# Substitutions at the interface of an antibody Fv with APRIL

The antibody covers a surface of tumor necrosis factor ligand superfamily member 13 (APRIL) formed by an acidic loop, an arginine-bearing loop, a largely hydrophobic loop and neighboring strands. All structures and binding effects described here are computed, not measured.

Target sequence: AVLTQKQKKQHSVLHLVPINATSKDDSDVTEVMWQPALRRGRGLQAQGYGVRIQDAGVYLLYSQVLFQDVTFTMGQVVSREGQGRQETLFRCIRSMPSHPDRAYNSCYSAGVFHLHQGDILSVIIPRARAKLNLSPHGTFLGFVKL

Starting antibody: VH: QVQLQESGPGLVKPSETLSLTCTVSGFSLSRYSLHWVRQAPGKGLEWLGVIYFDGYTTYNTPFTSRLTISVDTSKNQFSLKLSSVTAADTAVYYCARAASDGFDHWGQGTLVTVSS VL: EIVLTQSPDFQSVTPKEKVTITCRASQSVSDFLHWYQQKPDQSPKLLIKHVSESLSGIPSRFSGSGSGTDFTLTINSLEAEDAATYYCQQSISDLFTFGQGTKLEIK

A model of the two together, with the target as the first chain:
């Protein structure tokens, strides 16, 4: 017989770090490809440029992007695509330092959202060819199921 | 087959609101920014503002108090409202999308005349 | 605000000549500089993006160069169909601006 032991409540966790960032086919955006760095539990699947939600529920989402770019304004959108719809969960915006030698800034946002089974979450930078620092200490995306 | 098409009234009275709609097709709204640009008769191009898929906007400084740009993703439309118009607002109005920051597709433009 | 100043404002040119149009930015725009052609009664047409990247279908006689604050559009061996107004545009800021335009006419 298979015994099921009642366990202390644990949150599913997926913390992702970047592999690459690209602007596909003359688009006006830059998209980030992710890889897992920390995983606890199940119900979240990294899929390159997106994360598929396998278990519906309430999630804490957080993202940081470290920009290394000479544009005047940078930021990212965390977007959900599901059931034929795409919608923004949150947007982060930062002014960039004007001097080229100091053209670093980071943009961090977090929020709590109800996510549905099959949702694909992604990070979209609404600038083509945005230059990111791909250090896992500066750029990351994370999910904690509450 | 990227397409953009402006529509709206060609004549607006002074002090009223100029209202235009751009209908788009052939591309994903989440991957391109959408812009309004105008050109007064015999003059150069003047950028008015941008809207992103999520409704975030930035307006050219002289227009921040009078201009509203909005998007309806269910209809593939975005719109311009310019309040308190004067003869100086007479222009051809273009909608355009940006790709890699360049405006690679434009509508045909619509002339709006502000006449008392 | 980033001001783009084109030179010349107007030029009358002979077919097959080389034509150079300049765009100077009031502060560095890095390589976020784009060129448009507009013929009478037509919408603008993107020729070159990011200083020197030609769009598909643009004749090879059009080329761009420059960086920072000084940019050039070159038309080698001008053709009669190139009579138009040319604009530069910067995108380093989310407040985009255009140059005032350069009108080319054919003699």
């Amino acid at each position: 017989a298979v015994l099921t032991q009642k366990q202390k409540k644990q949150h599913s966790v997926l913390h992702l770090v970047p592999i690459n960032a690209t602007s596909k086919d003359d688009s006006d955006v830059t998209e980030v490809m992710w890889q897992p760095a920390l995983r606890r539990g199940r119900g979240l699947q990294a899929q390159g440029y997106g994360v598929r939600i396998q278990d519906a529920g309430v999630y804490l989402l957080y993202s940081q992007v470290l920009f290394q770019d000479v544009t005047f304004t940078m930021g990212q959108v965390v977007s959900r695509e599901g059931q034929g719809r795409q919608e923004t969960l949150f947007r982060c915006i930062r002014s960039m330092p004007s001097h080229p030698d100091r053209a670093y800034n980071s943009c961090y946002s977090a929020g709590v959202f109800h996510l549905h089974q099959g949702d694909i979450l992604s990070v979209i930078i609404p600038r083509a060819r945005a230059k990111l620092n791909l250090s896992p200490h500066g750029t990351f995306l994370g999910f904690v199921k509450l | 087959q990227v397409q953009l098409q402006e529509s709206g009234p060609g004549l607006v009275k002074p002090s009223e609101t100029l209202s235009l709609t751009c209908t788009v097709s052939g591309f994903s709204l989440s991957r391109y920014s959408l812009h309004w640009v105008r050109q007064a008769p015999g003059k150069g191009l003047e950028w008015l503002g941008v809207i992103y898929f999520d409704g975030y906007t930035t307006y050219n400084t002289p227009f921040t108090s009078r201009l509203t740009i909005s998007v309806d993703t269910s209809k593939n439309q975005f719109s311009l409202k310019l309040s308190s118009v004067t003869a100086a607002d007479t222009a051809v109005y273009y909608c355009a999308r940006a790709a890699s920051d360049g405006f690679d597709h434009w509508g045909q433009g619509t002339l709006v005349t502000v006449s008392s | 605000e980033i001001v783009l100043t084109q030179s010349p404002d107007f030029q009358s040119v002979t077919p097959k000549e080389k034509v150079t149009i300049t765009c100077r930015a009031s502060q560095s725009v890095s390589d976020f500089l784009h060129w448009y052609q507009q013929k009478p009664d037509q919408s603008p047409k993107l020729l070159i993006k990011h200083v020197s990247e030609s769009l598909s279908g643009i004749p090879s006689r059009f080329s761009g160069s420059g960086s920072g604050t000084d940019f050039t559009l070159t038309i080698n061996s001008l053709e009669a169909e190139d009579a138009a107004t040319y604009y530069c545009q910067q995108s380093i800021s989310d407040l985009f601006t255009f140059g005032q335009g350069t009108k080319l006419e054919i003699k």

Numbering is sequential along each chain, and the parent is the best design so far.

## 1. Heavy-chain A98V/S100D

In CDR-H3, A98 grazes target D28, while S100 hydrogen-bonds to target S27 and D28. The pair is predicted to strengthen binding and becomes the parent. V98 packs against target D28, and D100 keeps the S27 backbone bond while forming a salt bridge with target R129. Either substitution could be responsible.

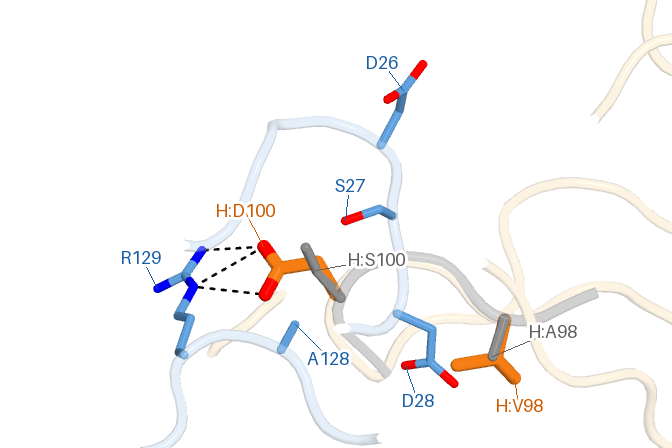
Heavy-chain A98V/S100D near target D28 and R129, with old side chains gray, new ones orange and target residues blue. The close-ups each come from a single predicted structure, whose polar contacts are dashed; a bond that most other predictions lack is treated as absent in the text.

## 2. Heavy-chain D100T and light-chain I92Y

Heavy-chain D100 pairs with target R129, and light-chain I92 lies against target V70 and F72. Predicted binding is greatly reduced. T100 loses the salt bridge, Y92 stops packing against F72, and light-chain I2 and F32 lose their contacts too. The bulkier tyrosine may fit the hydrophobic loop poorly, although its effect is not isolated.

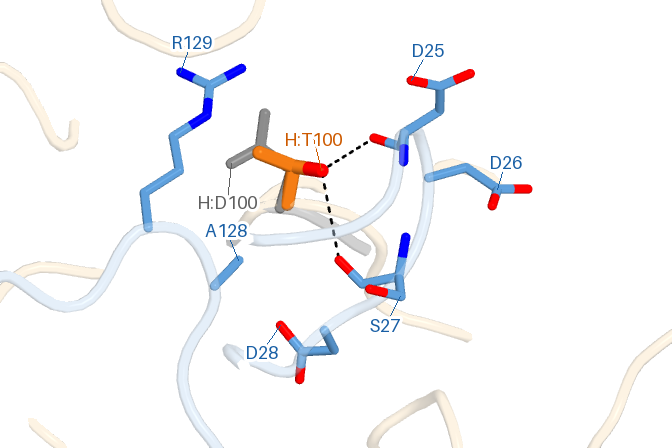
Heavy-chain D100T near target D25, S27 and R129.

## 3. Heavy-chain F53T and light-chain H50E

Heavy-chain F53 brushes target Q86, while light-chain H50 rests against target R129. This variant is a far poorer predicted binder. It cannot be placed reliably on the target, so contacts offer no explanation.

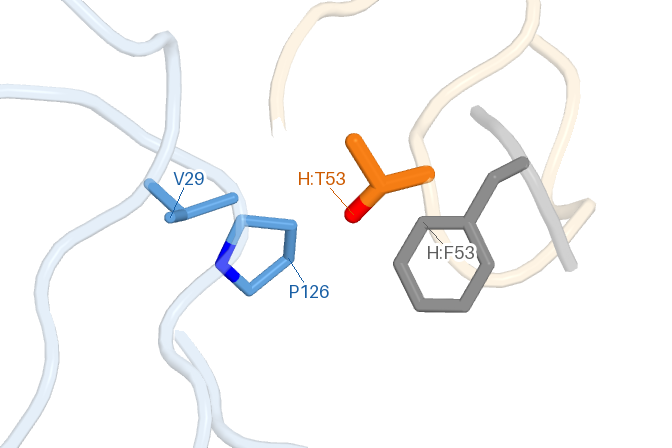
Heavy-chain F53T near target V29 and P126, with the parent overlaid on the new pose.

## 4. Heavy-chain Y32K and light-chain I92L

Heavy-chain Y32 contacts target D26 and S27; light-chain I92 contacts target V70 and F72. The combination is computed to be unfavorable. K32 keeps a hydrogen bond to the D26 backbone but loses the ring's packing. L92 stays engaged, yet light-chain I2 and F32 lose contact. Poorer packing at either site may be the cause.

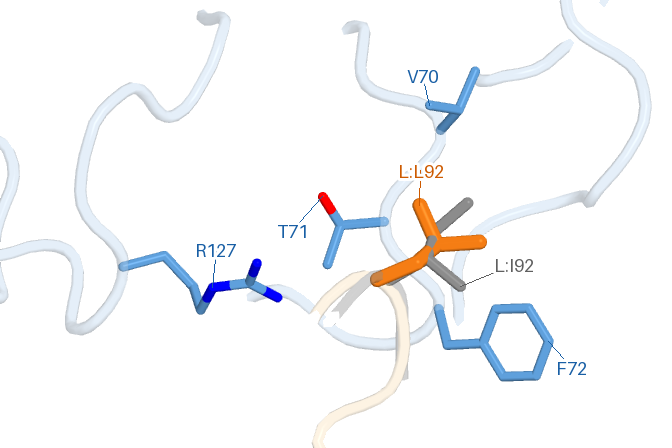
Light-chain I92L beside target V70, T71 and F72.

## 5. Heavy-chain A99S and light-chain F32Y

Heavy-chain A99 touches target D26 and S27, and light-chain F32 touches target T71. Predicted binding is essentially unchanged, and the parent stays. Y32 preserves the T71 contact. S99 gains a hydrogen bond to the D26 backbone, perhaps offset by bonds that heavy-chain Y32 and D100 lose to the same loop.

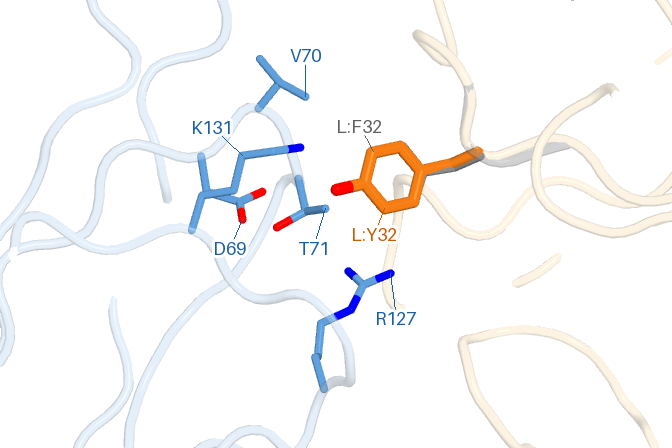
Light-chain F32Y near target V70 and T71.

## 6. Heavy-chain D54H and light-chain S91W

Heavy-chain D54 forms a salt bridge with target R91, and the light-chain S91 backbone hydrogen-bonds to target R127. The substitutions are predicted to be strongly deleterious. No dependable complex emerges, leaving lost charge pairing or crowding by tryptophan as conjectures.

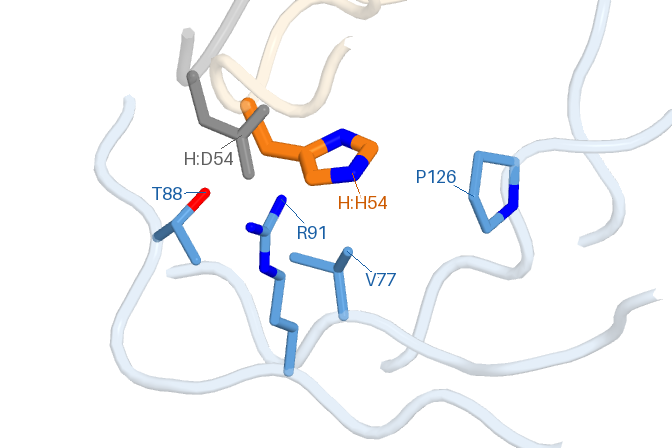
Heavy-chain D54H near target T88 and R91.

## 7. Heavy-chain V98R

V98 presents a nonpolar side chain to target D28. Arginine is computed to be favorable and is carried forward. It retains the packing and adds a salt bridge to D28. Giving this carboxylate a polar partner probably outweighs repulsion from nearby target R127.

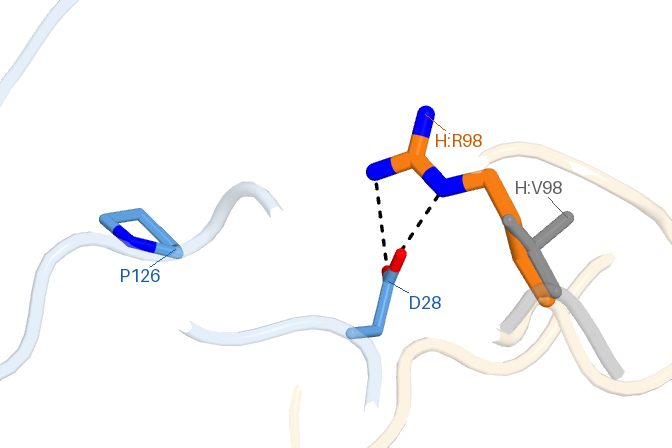
Heavy-chain V98R beside target D28 and P126.

## 8. Heavy-chain D100S

D100 pairs with target R129 but also lies near the acidic target D26. Restoring serine is predicted to be neutral, and the parent keeps aspartate. S100 retains the backbone bond to target S27 and gains a hydrogen bond to the target D25 backbone. The salt bridge thus appears dispensable here.

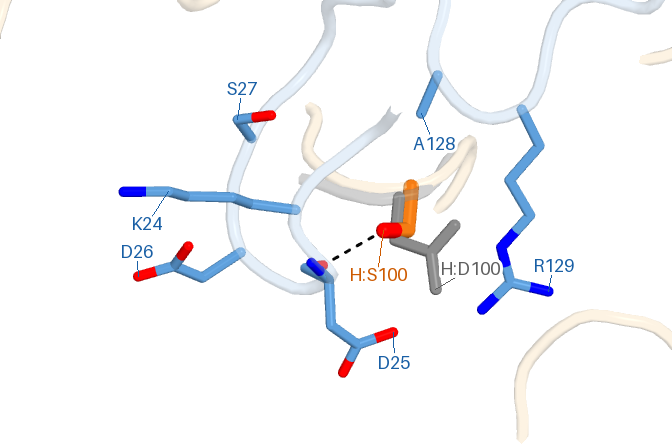
Heavy-chain D100S among target D25, S27 and R129.

## 9. Heavy-chain D54Q

In CDR-H2, D54 hydrogen-bonds to target T88 and pairs with target R91. Glutamine is predicted to weaken binding. It lies against target E87 and T88 but makes neither polar interaction, suggesting that a short, acidic side chain suits this site.

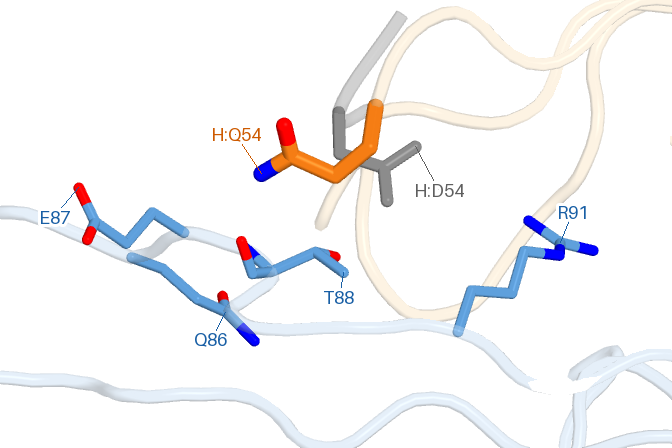
Heavy-chain D54Q near target E87, T88 and R91.

## 10. Heavy-chain R31L/D100T

R31 and D100 form salt bridges with target E31 and R129, respectively. Predicted binding is about the same, so the parent stands. Both bridges disappear, while the backbone bonds to target D28 and S27 persist. At these positions the main chain may matter more than charge.

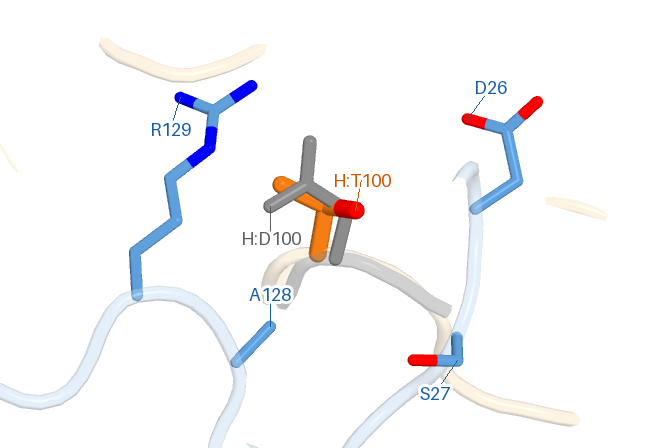
Heavy-chain D100T beside target S27, A128 and R129.

## 11. Heavy-chain D100W and light-chain D94K

Heavy-chain D100 contacts target S27, A128 and R129; light-chain D94 hydrogen-bonds to target T73. The result is computed to be highly unfavorable, and its binding geometry is uncertain. Tryptophan may be too large, or lysine unwelcome near the target's arginines, but no contacts confirm either idea.

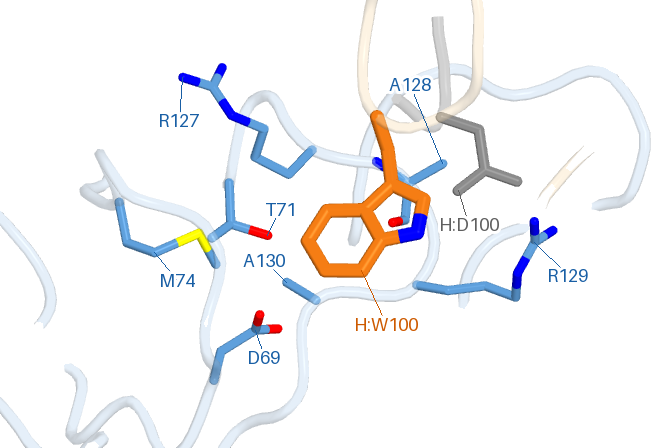
Heavy-chain D100W near target R127 and R129, with the parent overlaid on the new pose.

## 12. Heavy-chain R98F and light-chain E53Y

Heavy-chain R98 pairs with target D28, and light-chain E53 with target R129. The aromatic replacements are predicted to weaken binding sharply. F98 scarcely reaches D28, Y53 has no stable contact, and heavy-chain D101 loses its salt bridge to target R127. The combined loss of charge pairing is the likely cause.

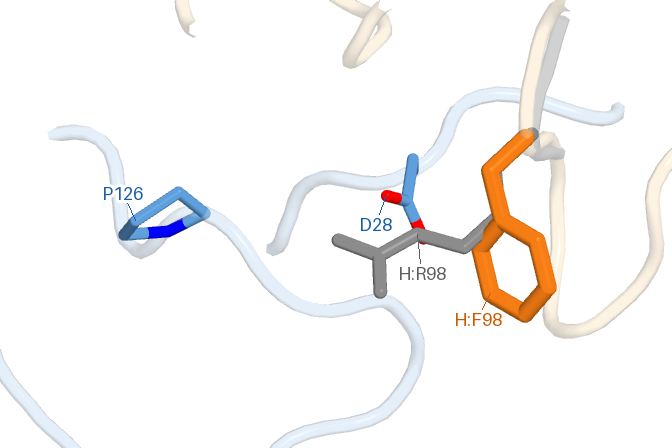
Heavy-chain R98F beside target D28 and P126.

## 13. Heavy-chain D54H/Y56W

D54 engages target T88 and R91, while Y56 lies against target R91 and I93. The variant is a poorer predicted binder. H54 packs more widely and hydrogen-bonds to R91, but the salt bridge is gone, and W56 loses I93. The added packing apparently fails to compensate.

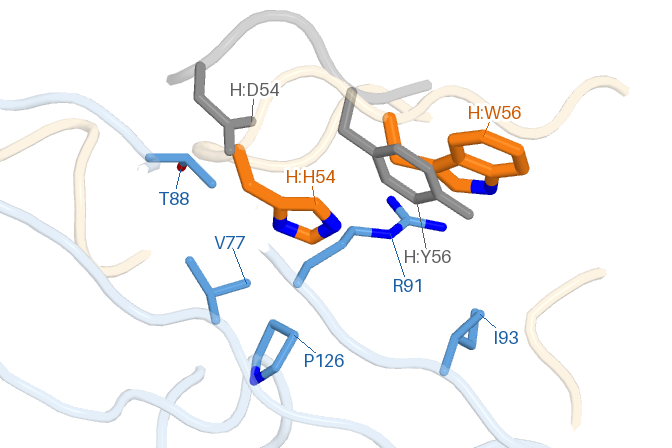
Heavy-chain D54H/Y56W near target T88, R91 and I93.

## 14. Heavy-chain R98H

R98 forms a salt bridge with target D28, close to target R127. Histidine is predicted to be neutral, and arginine is retained. H98 packs against D28 and hydrogen-bonds to it, so a polar partner may suffice without a full positive charge.

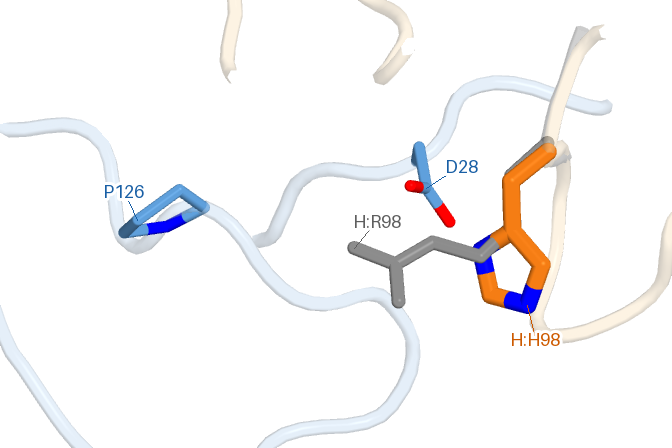
Heavy-chain R98H beside target D28 and P126.

## 15. Heavy-chain L29M/Y32H

In CDR-H1, L29 makes no lasting target contact, and Y32 touches target S27. Predicted binding is slightly improved, and this variant becomes the parent. H32 adds packing against target D26 and a hydrogen bond to its backbone, while M29 remains out of contact. A closer fit to the acidic loop is plausible, though methionine could contribute indirectly.

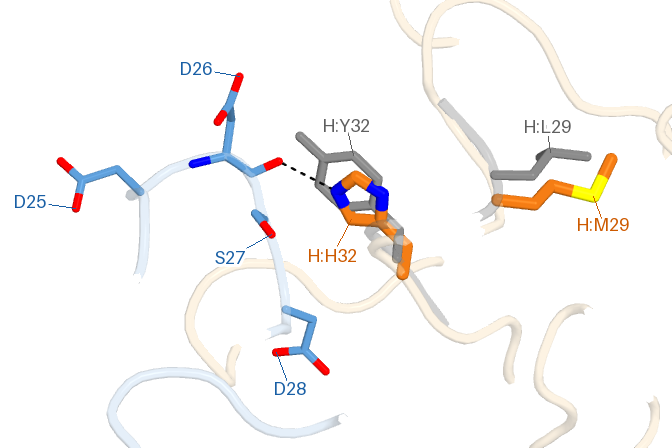
Heavy-chain L29M/Y32H with target D26 and S27.

## 16. Light-chain F32Y

In CDR-L1, F32 rests against target T71. Tyrosine leaves predicted binding unchanged and is not adopted. It also reaches target V70, while heavy-chain D54 loses its hydrogen bond to target T88. The added hydroxyl seems to offer little.

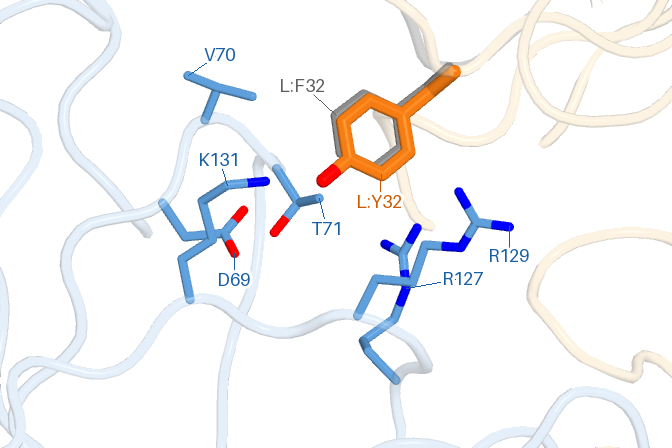
Light-chain F32Y beside target V70 and T71.

## 17. Heavy-chain S30N/Y56R

S30 hydrogen-bonds to target Q86, and Y56 contacts target R91 and I93. The pair is predicted to be neutral, leaving the parent in place. N30 keeps the Q86 bond and R56 still touches I93, which may explain the tolerance.

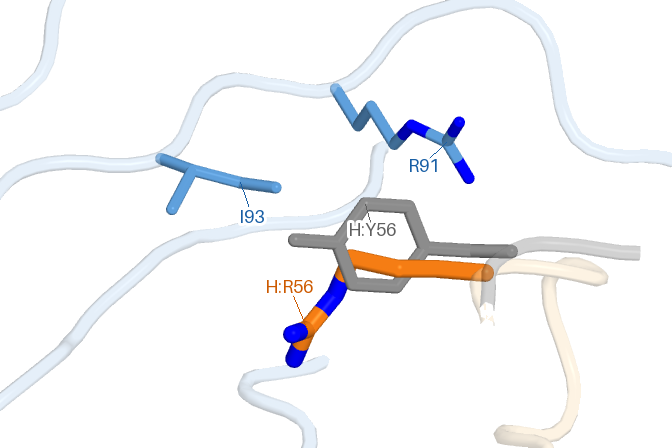
Heavy-chain Y56R beside target R91 and I93.

## 18. Light-chain F32T/E53D

F32 touches target T71, while E53 pairs with target R129. Predicted binding is effectively unchanged, and neither substitution is kept. D53 preserves the salt bridge. T32 loses contact, but light-chain I92 now reaches T71, possibly compensating.

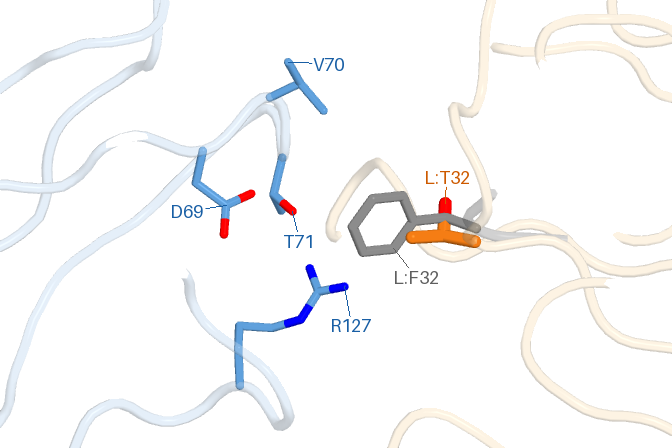
Light-chain F32T near target V70 and T71.

## The final design and what the target favors

The best design carries heavy-chain L29M/Y32H/A98R/S100D with the original light chain, and is a far better predicted binder than the starting antibody.

Final antibody: VH: QVQLQESGPGLVKPSETLSLTCTVSGFSMSRHSLHWVRQAPGKGLEWLGVIYFDGYTTYNTPFTSRLTISVDTSKNQFSLKLSSVTAADTAVYYCARRADDGFDHWGQGTLVTVSS VL: EIVLTQSPDFQSVTPKEKVTITCRASQSVSDFLHWYQQKPDQSPKLLIKHVSESLSGIPSRFSGSGSGTDFTLTINSLEAEDAATYYCQQSISDLFTFGQGTKLEIK

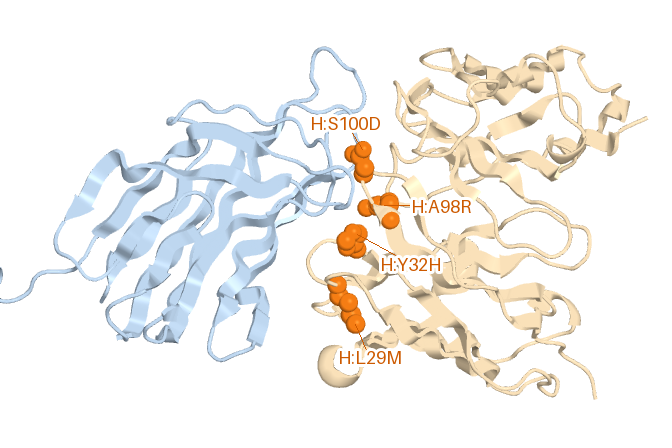
The final complex, with the target pale blue, the antibody pale orange and substituted side chains as orange spheres.

At the target's acidic loop, the predictions favor a hydrogen-bond donor, arginine or histidine, at heavy-chain 98 facing target D28. A polar ring suits heavy-chain 32, with histidine slightly ahead when accompanied by M29. Heavy-chain 31 and 100 supply backbone bonds and tolerate loss of charge.

Around the target's arginines, the models favor acids: aspartate at heavy-chain 54 for R91 and, less directly supported, heavy-chain D101 for R127 and either acid at light-chain 53 for R129. Against target V70 and F72, isoleucine remains the preferred choice at light-chain 92, whereas light-chain 32 is permissive.

The predictions argue against replacing heavy-chain D54, removing the partners of target D28 and R129 together, or introducing large aromatics at heavy-chain 100 and light-chain 91 or 92. They also disfavor heavy-chain F53T combined with light-chain H50E. Except at D54, these cautions rest on paired substitutions, whose separate effects remain uncertain.